# Recognizing a strand and a helix on a DUF190 protein

A surface that combines a β-strand with a helix poses a double chemical problem. Its backbone amides and carbonyls need partners in the proper geometry, while its mixture of greasy and charged side chains must be covered without stranding a charge away from water. The site considered here belongs to a DUF190 domain-containing protein from a Leptospiraceae bacterium, and the binder is an 86-residue miniprotein.

Target sequence: MKLRDSRKEIKIYLNSKDEFEKVPLYKVLVDKFLKMDITGCTIIKSNSGYGSNLKLKFSDDLLSTLLQKESTVILTVIESEKRIEEIIKVLDEFIGDGIVTIKDVEFIRYTKTKITPEDIRLAEGA

Starting binder: MEHRTIEFPLATADIWRNEDGDLEVLLTADDGRRTLLTAKDGELVWHFLPMEDGTVYVTKVTPDSVEVVEAPKEDAREVLRELGAL

Predicted starting complex, target first:
Amino acid sequence: MKLRDSRKEIKIYLNSKDEFEKVPLYKVLVDKFLKMDITGCTIIKSNSGYGSNLKLKFSDDLLSTLLQKESTVILTVIESEKRIEEIIKVLDEFIGDGIVTIKDVEFIRYTKTKITPEDIRLAEGA
Amino acid sequence: MEHRTIEFPLATADIWRNEDGDLEVLLTADDGRRTLLTAKDGELVWHFLPMEDGTVYVTKVTPDSVEVVEAPKEDAREVLRELGAL
Repeated sequence: MKLRDSRKEIKIYLNSKDEFEKVPLYKVLVDKFLKMDITGCTIIKSNSGYGSNLKLKFSDDLLSTLLQKESTVILTVIESEKRIEEIIKVLDEFIGDGIVTIKDVEFIRYTKTKITPEDIRLAEGA
Repeated sequence: MEHRTIEFPLATADIWRNEDGDLEVLLTADDGRRTLLTAKDGELVWHFLPMEDGTVYVTKVTPDSVEVVEAPKEDAREVLRELGAL
């Protein structure tokens, strides 16, 4: 039998260069989320683009291009509606320029075949 | 990479490469939370999972590596810094 549970997903899209009081904004938000005891947080940093831009551009816009494309940071949290409202209040304090999406998600538990058949021990880490 | 399973006191990490060659990590908490993580080329991915007993599991995924660290929650910020998230 599948269990279904309703939650909300919030995704916060930032540039790695966004700052709050001279501290990278994504670091400020992660620190807040750690203190709020949220159920989990995923941090994605894209490091694409800036090396390629250096190689390809000796143009007038090189420095500007590097700053705009250095990286995107995405923070993802899935929580109950009440907790999402608490997170939004935190975001209102810190985010001046950014994209935040909120959507309803259903939590469905499955057993996936690609995660089951093989026991492999990762000694001492990667 | 072969499929690997790492068991921790309150969670299990399953690690494999999918058909596209991406590393995938399924972190399953004993309380039923499940998180699937992957990093594509050009991405670094971190995740933190607080537990009721004050433990946190911090996971870093790159296209070529996975690290999972069990630590007291009060150390989570430092673990994230050591892994390059903060």

All structures and binding effects described here come from computation, not experiment. Each trial makes an edit to the binder and compares the result with the parent, the best design up to that point.

## The amino terminus and the pairing strand

Trial 1 is R4→Y, in the binder's first strand, where the arginine makes no lasting contact with the target. The variant ranks worse and is set aside. The tyrosine makes none either, so the interface contacts leave the loss unexplained.

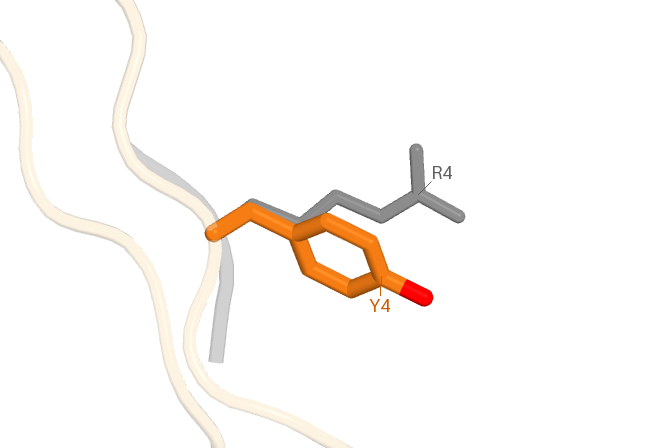
R4→Y, with the old binder laid onto the new pose and no target residue near enough to draw; close-ups show the old side chain in gray, the new one in orange and target residues in blue. Throughout, dashed lines are the polar contacts of just the one model drawn; the text follows the consensus of the predictions, so the two can differ.

The binder's fifth strand pairs with the target's strand through backbone hydrogen bonds. Trial 2, F48→L, alters a residue on it that bonds to the backbone of target C41 and rests its ring against target V30, L34, C41 and I43. The predicted effect is strongly negative, and the edit is dropped. The variant cannot be placed on the target with confidence. Leucine is hydrophobic too, but probably lacks the breadth to fill the space between the target's helix and strand.

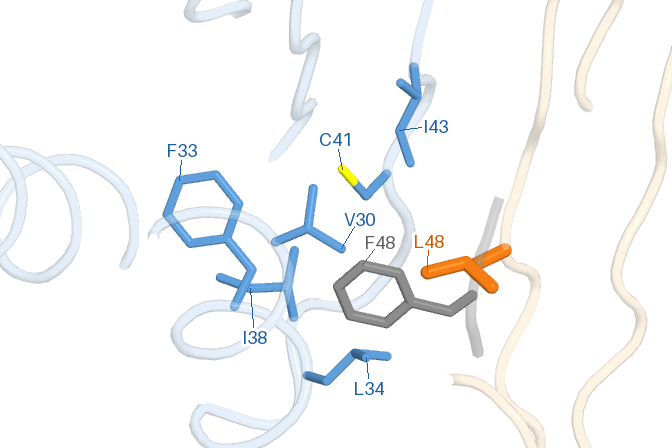
F48→L, with target V30, F33, L34, I38, C41 and I43.

In trial 3, H3→Y replaces a histidine near the binder's amino terminus that grazes target I115. The edit is predicted to be neutral and is not kept. Tyrosine finds no regular partner, suggesting that the original touch matters little.

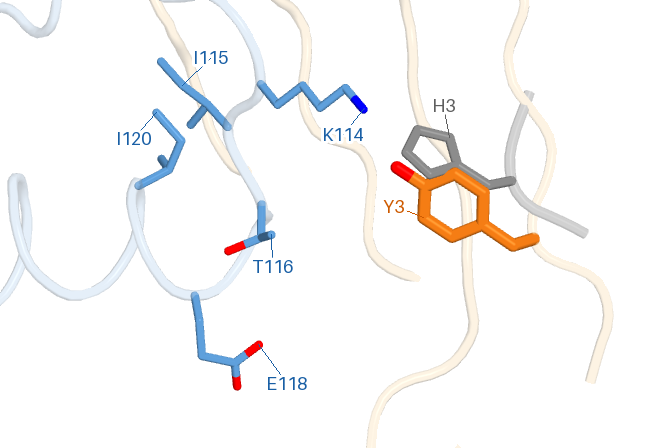
H3→Y, with target residues including K114, I115 and I120.

## The helix, the tail and the neighbouring strand

Trial 4 makes A85→E in the binder's carboxy-terminal tail, where alanine lightly brushes target Y26, I43 and K45. The variant ranks far lower and is discarded. No reliable binding arrangement emerges. A longer, charged side chain may be crowded or cut off from water beside the target's tyrosine and isoleucine, a cost the nearby lysine apparently cannot repay.

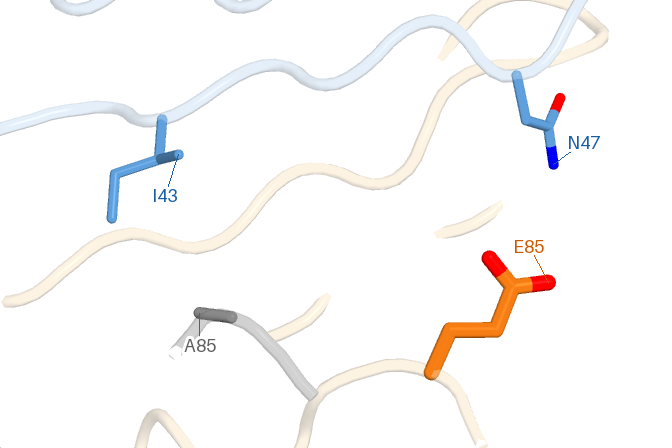
A85→E, with the variant laid onto the parent's pose, near target I43 and N47.

On the binder's helix, L80 lies against target L34, and trial 5 tests L80→F. This is predicted to be strongly deleterious, so the leucine stays. The model no longer settles on a trustworthy complex. A rigid ring is plausibly too bulky here, next to a target residue that binder F48 also contacts.

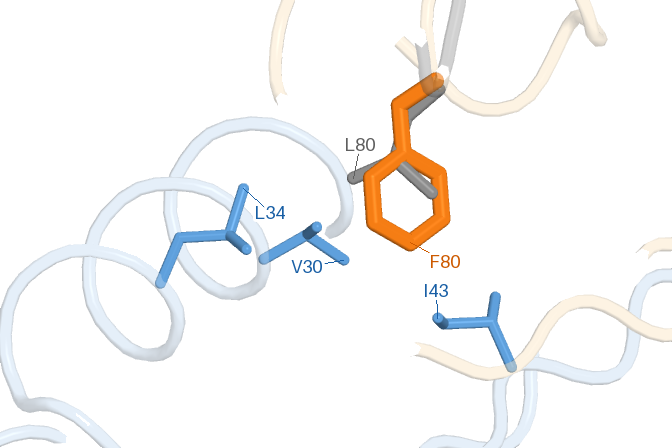
L80→F, with target V30, L34 and I43.

Trial 6, H47→Q, concerns a pairing-strand histidine that leans on target C41 and T42. The ranking is essentially unchanged, and the parent stands. Glutamine only skims target C41, T42 and I43, and the binder repositions. Among other changes, binder F48 trades target V30 and I43 for F33, and binder D30 gains a salt bridge to target K112. Gains and losses may roughly cancel.

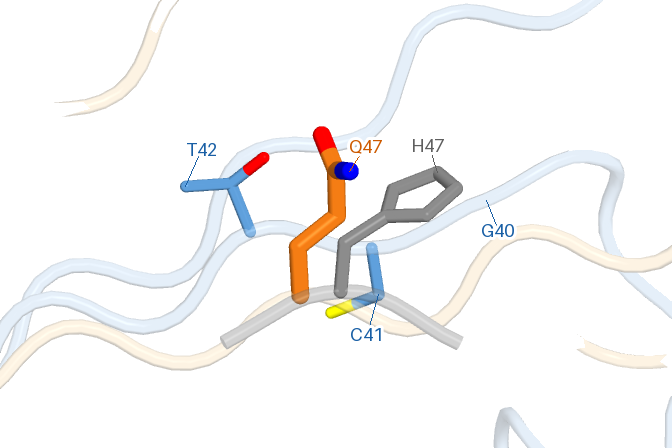
H47→Q, with target G40, C41 and T42.

Trial 7 shortens the binder's last residue with L86→A; the leucine covers K27 and V30 on the target's helix. The modelled interaction gets much weaker, and the edit is rejected. The variant's placement becomes uncertain. A methyl group probably cannot cover the valine and the hydrocarbon stem of the lysine as leucine does.

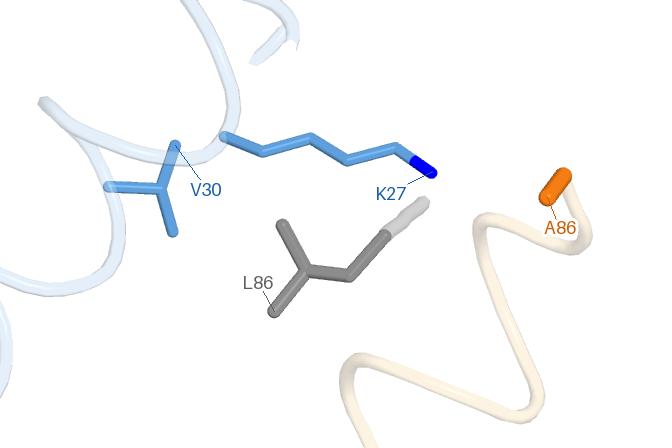
L86→A, with the variant laid onto the parent's pose, beside target K27 and V30.

## The end of the pairing strand and the target's distal loop

In trial 8, P50→L changes a proline at the end of the pairing strand that makes only glancing contact with target I38, T39 and G40. The edit is predicted to be strongly beneficial, and this variant becomes the parent. Leucine settles against target D37 and T39 and forms a backbone hydrogen bond with T39. Proline has no amide hydrogen to donate, so replacing it likely lets the strand pairing extend, with the side chain adding surface contact.

The binder also shifts. Its F48 exchanges target V30 and I43 for F33, its R77 reaches target L34, its L86 reaches target D31, and its H47 leaves target C41. The same F48 exchange accompanies the neutral H47→Q, which makes the new contacts at position 50 the likelier source of the gain.

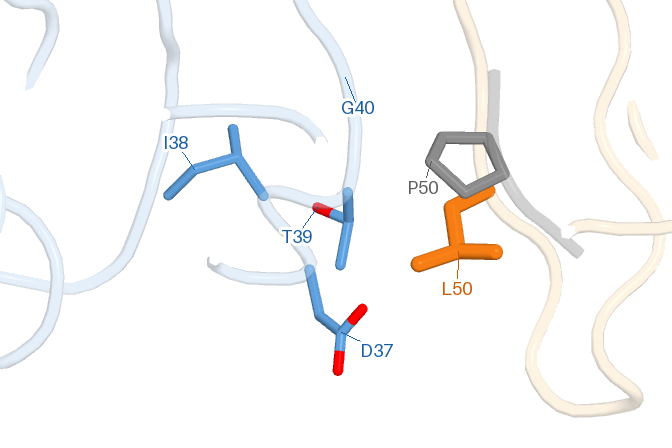
P50→L, with target D37, I38, T39 and G40.

Trial 9 is R34→K, in the binder's fourth strand, where arginine just reaches target Y110. The variant ranks level with the parent and is not adopted. Lysine keeps the positive charge and lies more fully against the tyrosine, but that contact seems to add little.

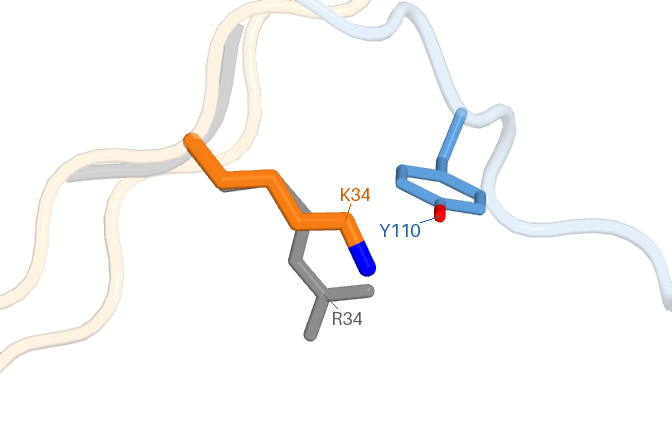
R34→K, with target Y110.

Binder D30, in a loop, forms a salt bridge with target K112, and trial 10 makes D30→H. The predicted effect is neutral, so the aspartate remains. Histidine holds no persistent contact with the target. The lost ion pair is presumably exposed to water, which screens charges and competes for both partners.

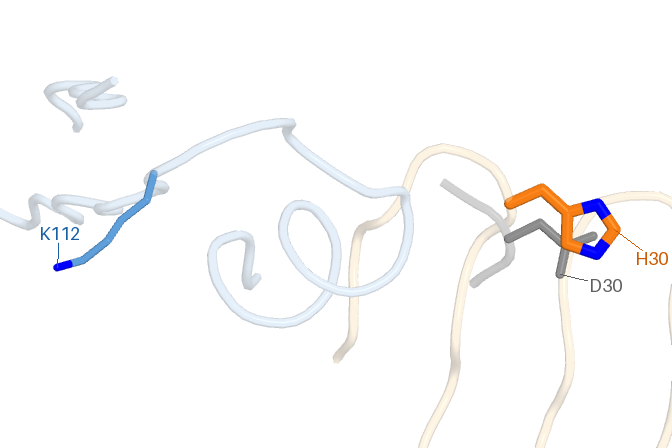
D30→H, with target K112.

## Along the paired strands and the helix face

Trial 11, L44→V, edits a pairing-strand residue whose backbone hydrogen-bonds to that of target K45. It ranks neither higher nor lower and is left behind. Valine keeps the bond, as expected for an interaction made by the main chain.

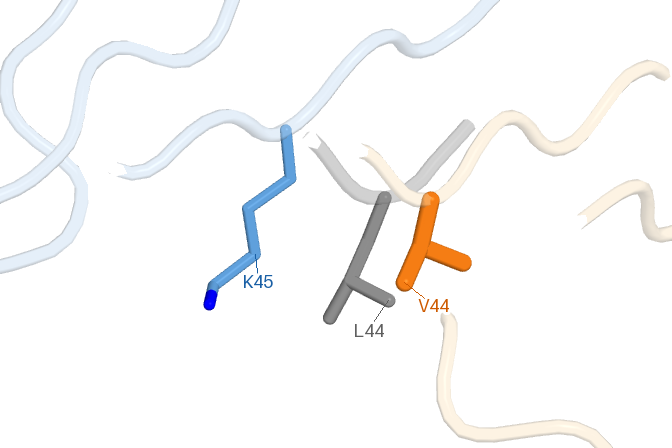
L44→V, with target K45.

Next door, binder E43 lies against target I44, and trial 12 reverses its charge with E43→R. This is predicted to be neutral, and the parent is retained. Arginine also lies against target I44, while binder F48 gains contact with target G40 and binder G42 loses its backbone bond to target N47. The hydrocarbon portion of either side chain probably suffices, whatever charge it ends in.

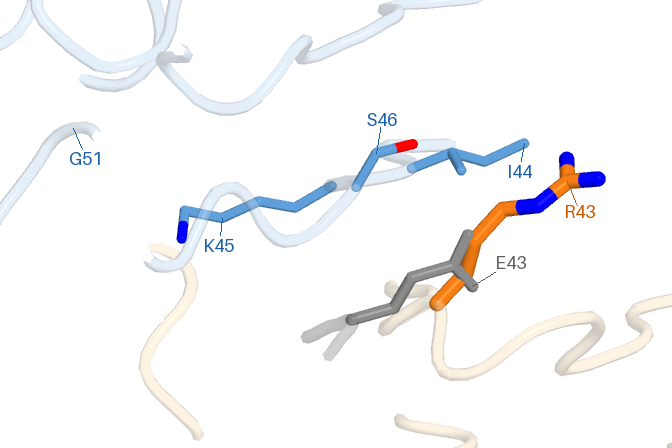
E43→R, with target I44, K45, S46 and G51.

Trial 13 applies R77→A to the binder's helix. The arginine forms a salt bridge with target D31 and contacts target L34, but also sits near the like charge of target K35. The modelled interaction is about as strong as before, and the edit is not carried forward. Alanine only brushes target D31 and L34. Removing a repulsion along with the attractions may explain the balance.

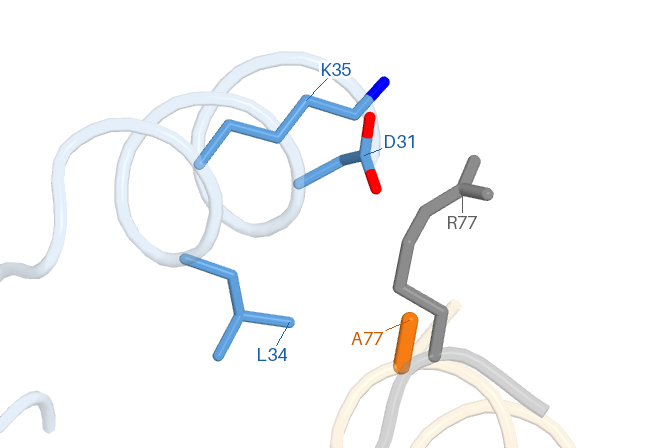
R77→A, with target D31, L34 and K35.

In trial 14, L49→S replaces a pairing-strand leucine in faint contact with target T39 and G40. The ranking hardly moves, so the parent continues. Serine touches the same residues just as faintly. Binder H47 moves from target T42 to C41, hydrogen-bonding to its backbone, and binder T28 meets target K112. Position 49 appears not to need a large hydrophobic group.

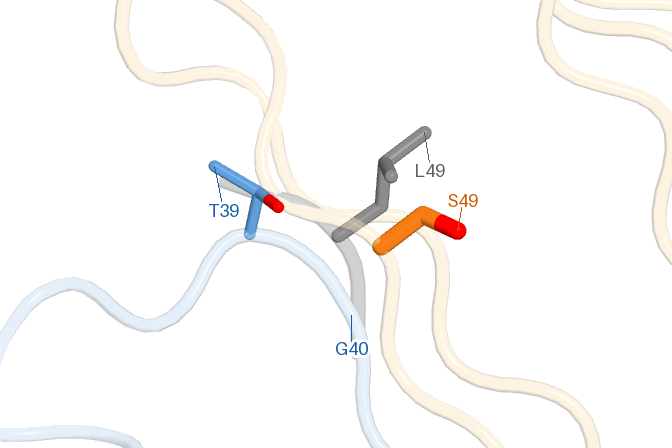
L49→S, with target T39 and G40.

## The supporting sheet, the pairing strand and the helix

Trial 15 is V66→A, in the binder's seventh strand, where valine has no sustained contact with the target. The variant ranks better and becomes the parent. Alanine also stays clear of the target, so direct contacts do not account for the gain. An effect on the binder's own fold is possible but not established.

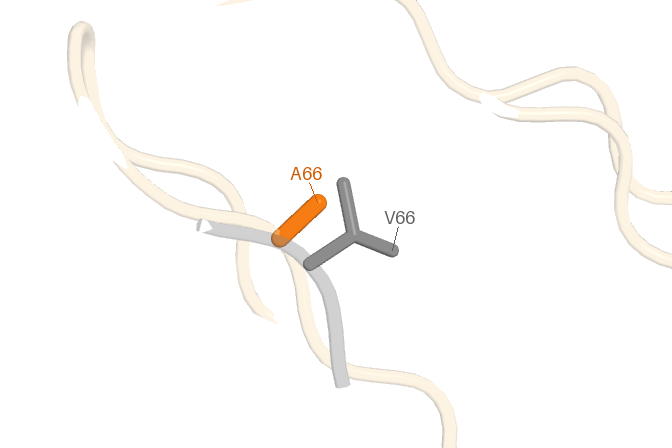
V66→A, with no target residue near enough to draw.

Trial 16 tests L44→M at the binder residue that pairs with the backbone of target K45. The predicted effect is neutral, and the edit is not kept. The hydrogen bond persists. With leucine, valine and methionine all comparable, the main chain appears to do the work here.

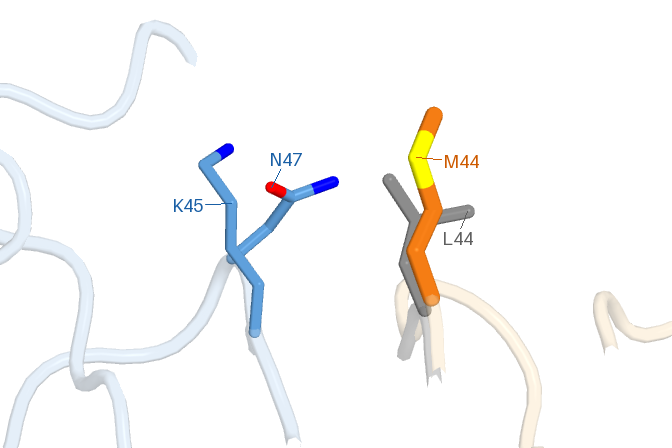
L44→M, with target K45 and N47.

In trial 17, K73→Y replaces a lysine on the binder's helix that forms a salt bridge with target D37. The variant ranks far worse and is discarded. It yields no dependable model of the complex. Tyrosine removes the aspartate's counter-charge and introduces a bulky ring; either could be responsible, and this edit cannot separate them.

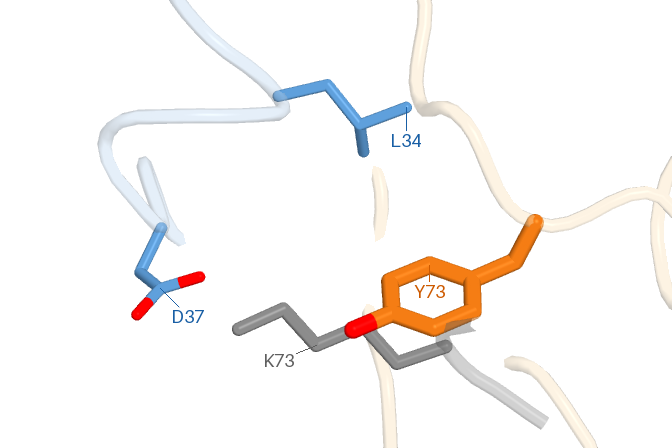
K73→Y, with the variant laid onto the parent's pose, near target L34 and D37.

## The assembled interface

The best design overall carries P50→L + V66→A. It ranks far higher than the starting binder, and its interface is predicted with confidence.

Final binder: MEHRTIEFPLATADIWRNEDGDLEVLLTADDGRRTLLTAKDGELVWHFLLMEDGTVYVTKVTPDSAEVVEAPKEDAREVLRELGAL

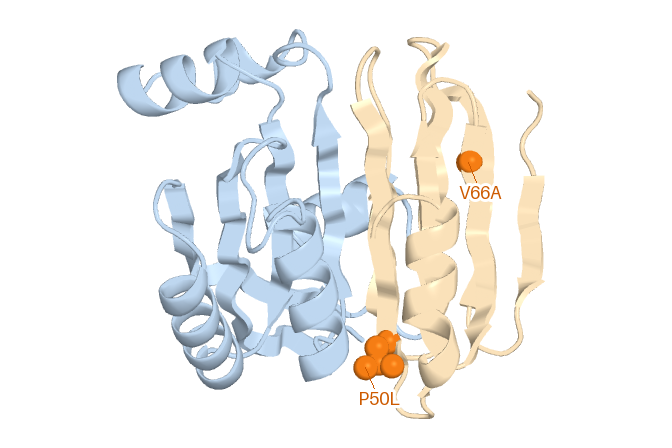
The final complex, with the target in pale blue, the binder in pale orange and the side chains that differ from the start as orange spheres.

The predictions favor a binder that pairs along the target's strand, with binder G42, L44, W46, F48 and L50 bonding to the backbone of target N47, K45, I43, C41 and T39, respectively. At position 50 they prefer leucine, with its free amide hydrogen, to proline. The side chains at binder 43, 44, 47 and 49 tolerate the replacements tried.

Against the target's helix, the predictions favor a close hydrophobic fit: an aromatic ring at binder 48 beside target F33 and L34, leucine at 80, leucine at 86 over target K27 and V30, and a small, uncharged residue at 85. Lysine at binder 73 is worth keeping opposite target D37, whereas the salt bridges from binder 30 and 77 each appear dispensable. Away from the target, alanine at binder 66 and arginine at 4 are preferred for reasons the contacts do not reveal. The changes to avoid in the interface are shrinking binder F48 or L86, putting a bulky ring at 73 or 80, and placing a long acidic side chain at 85.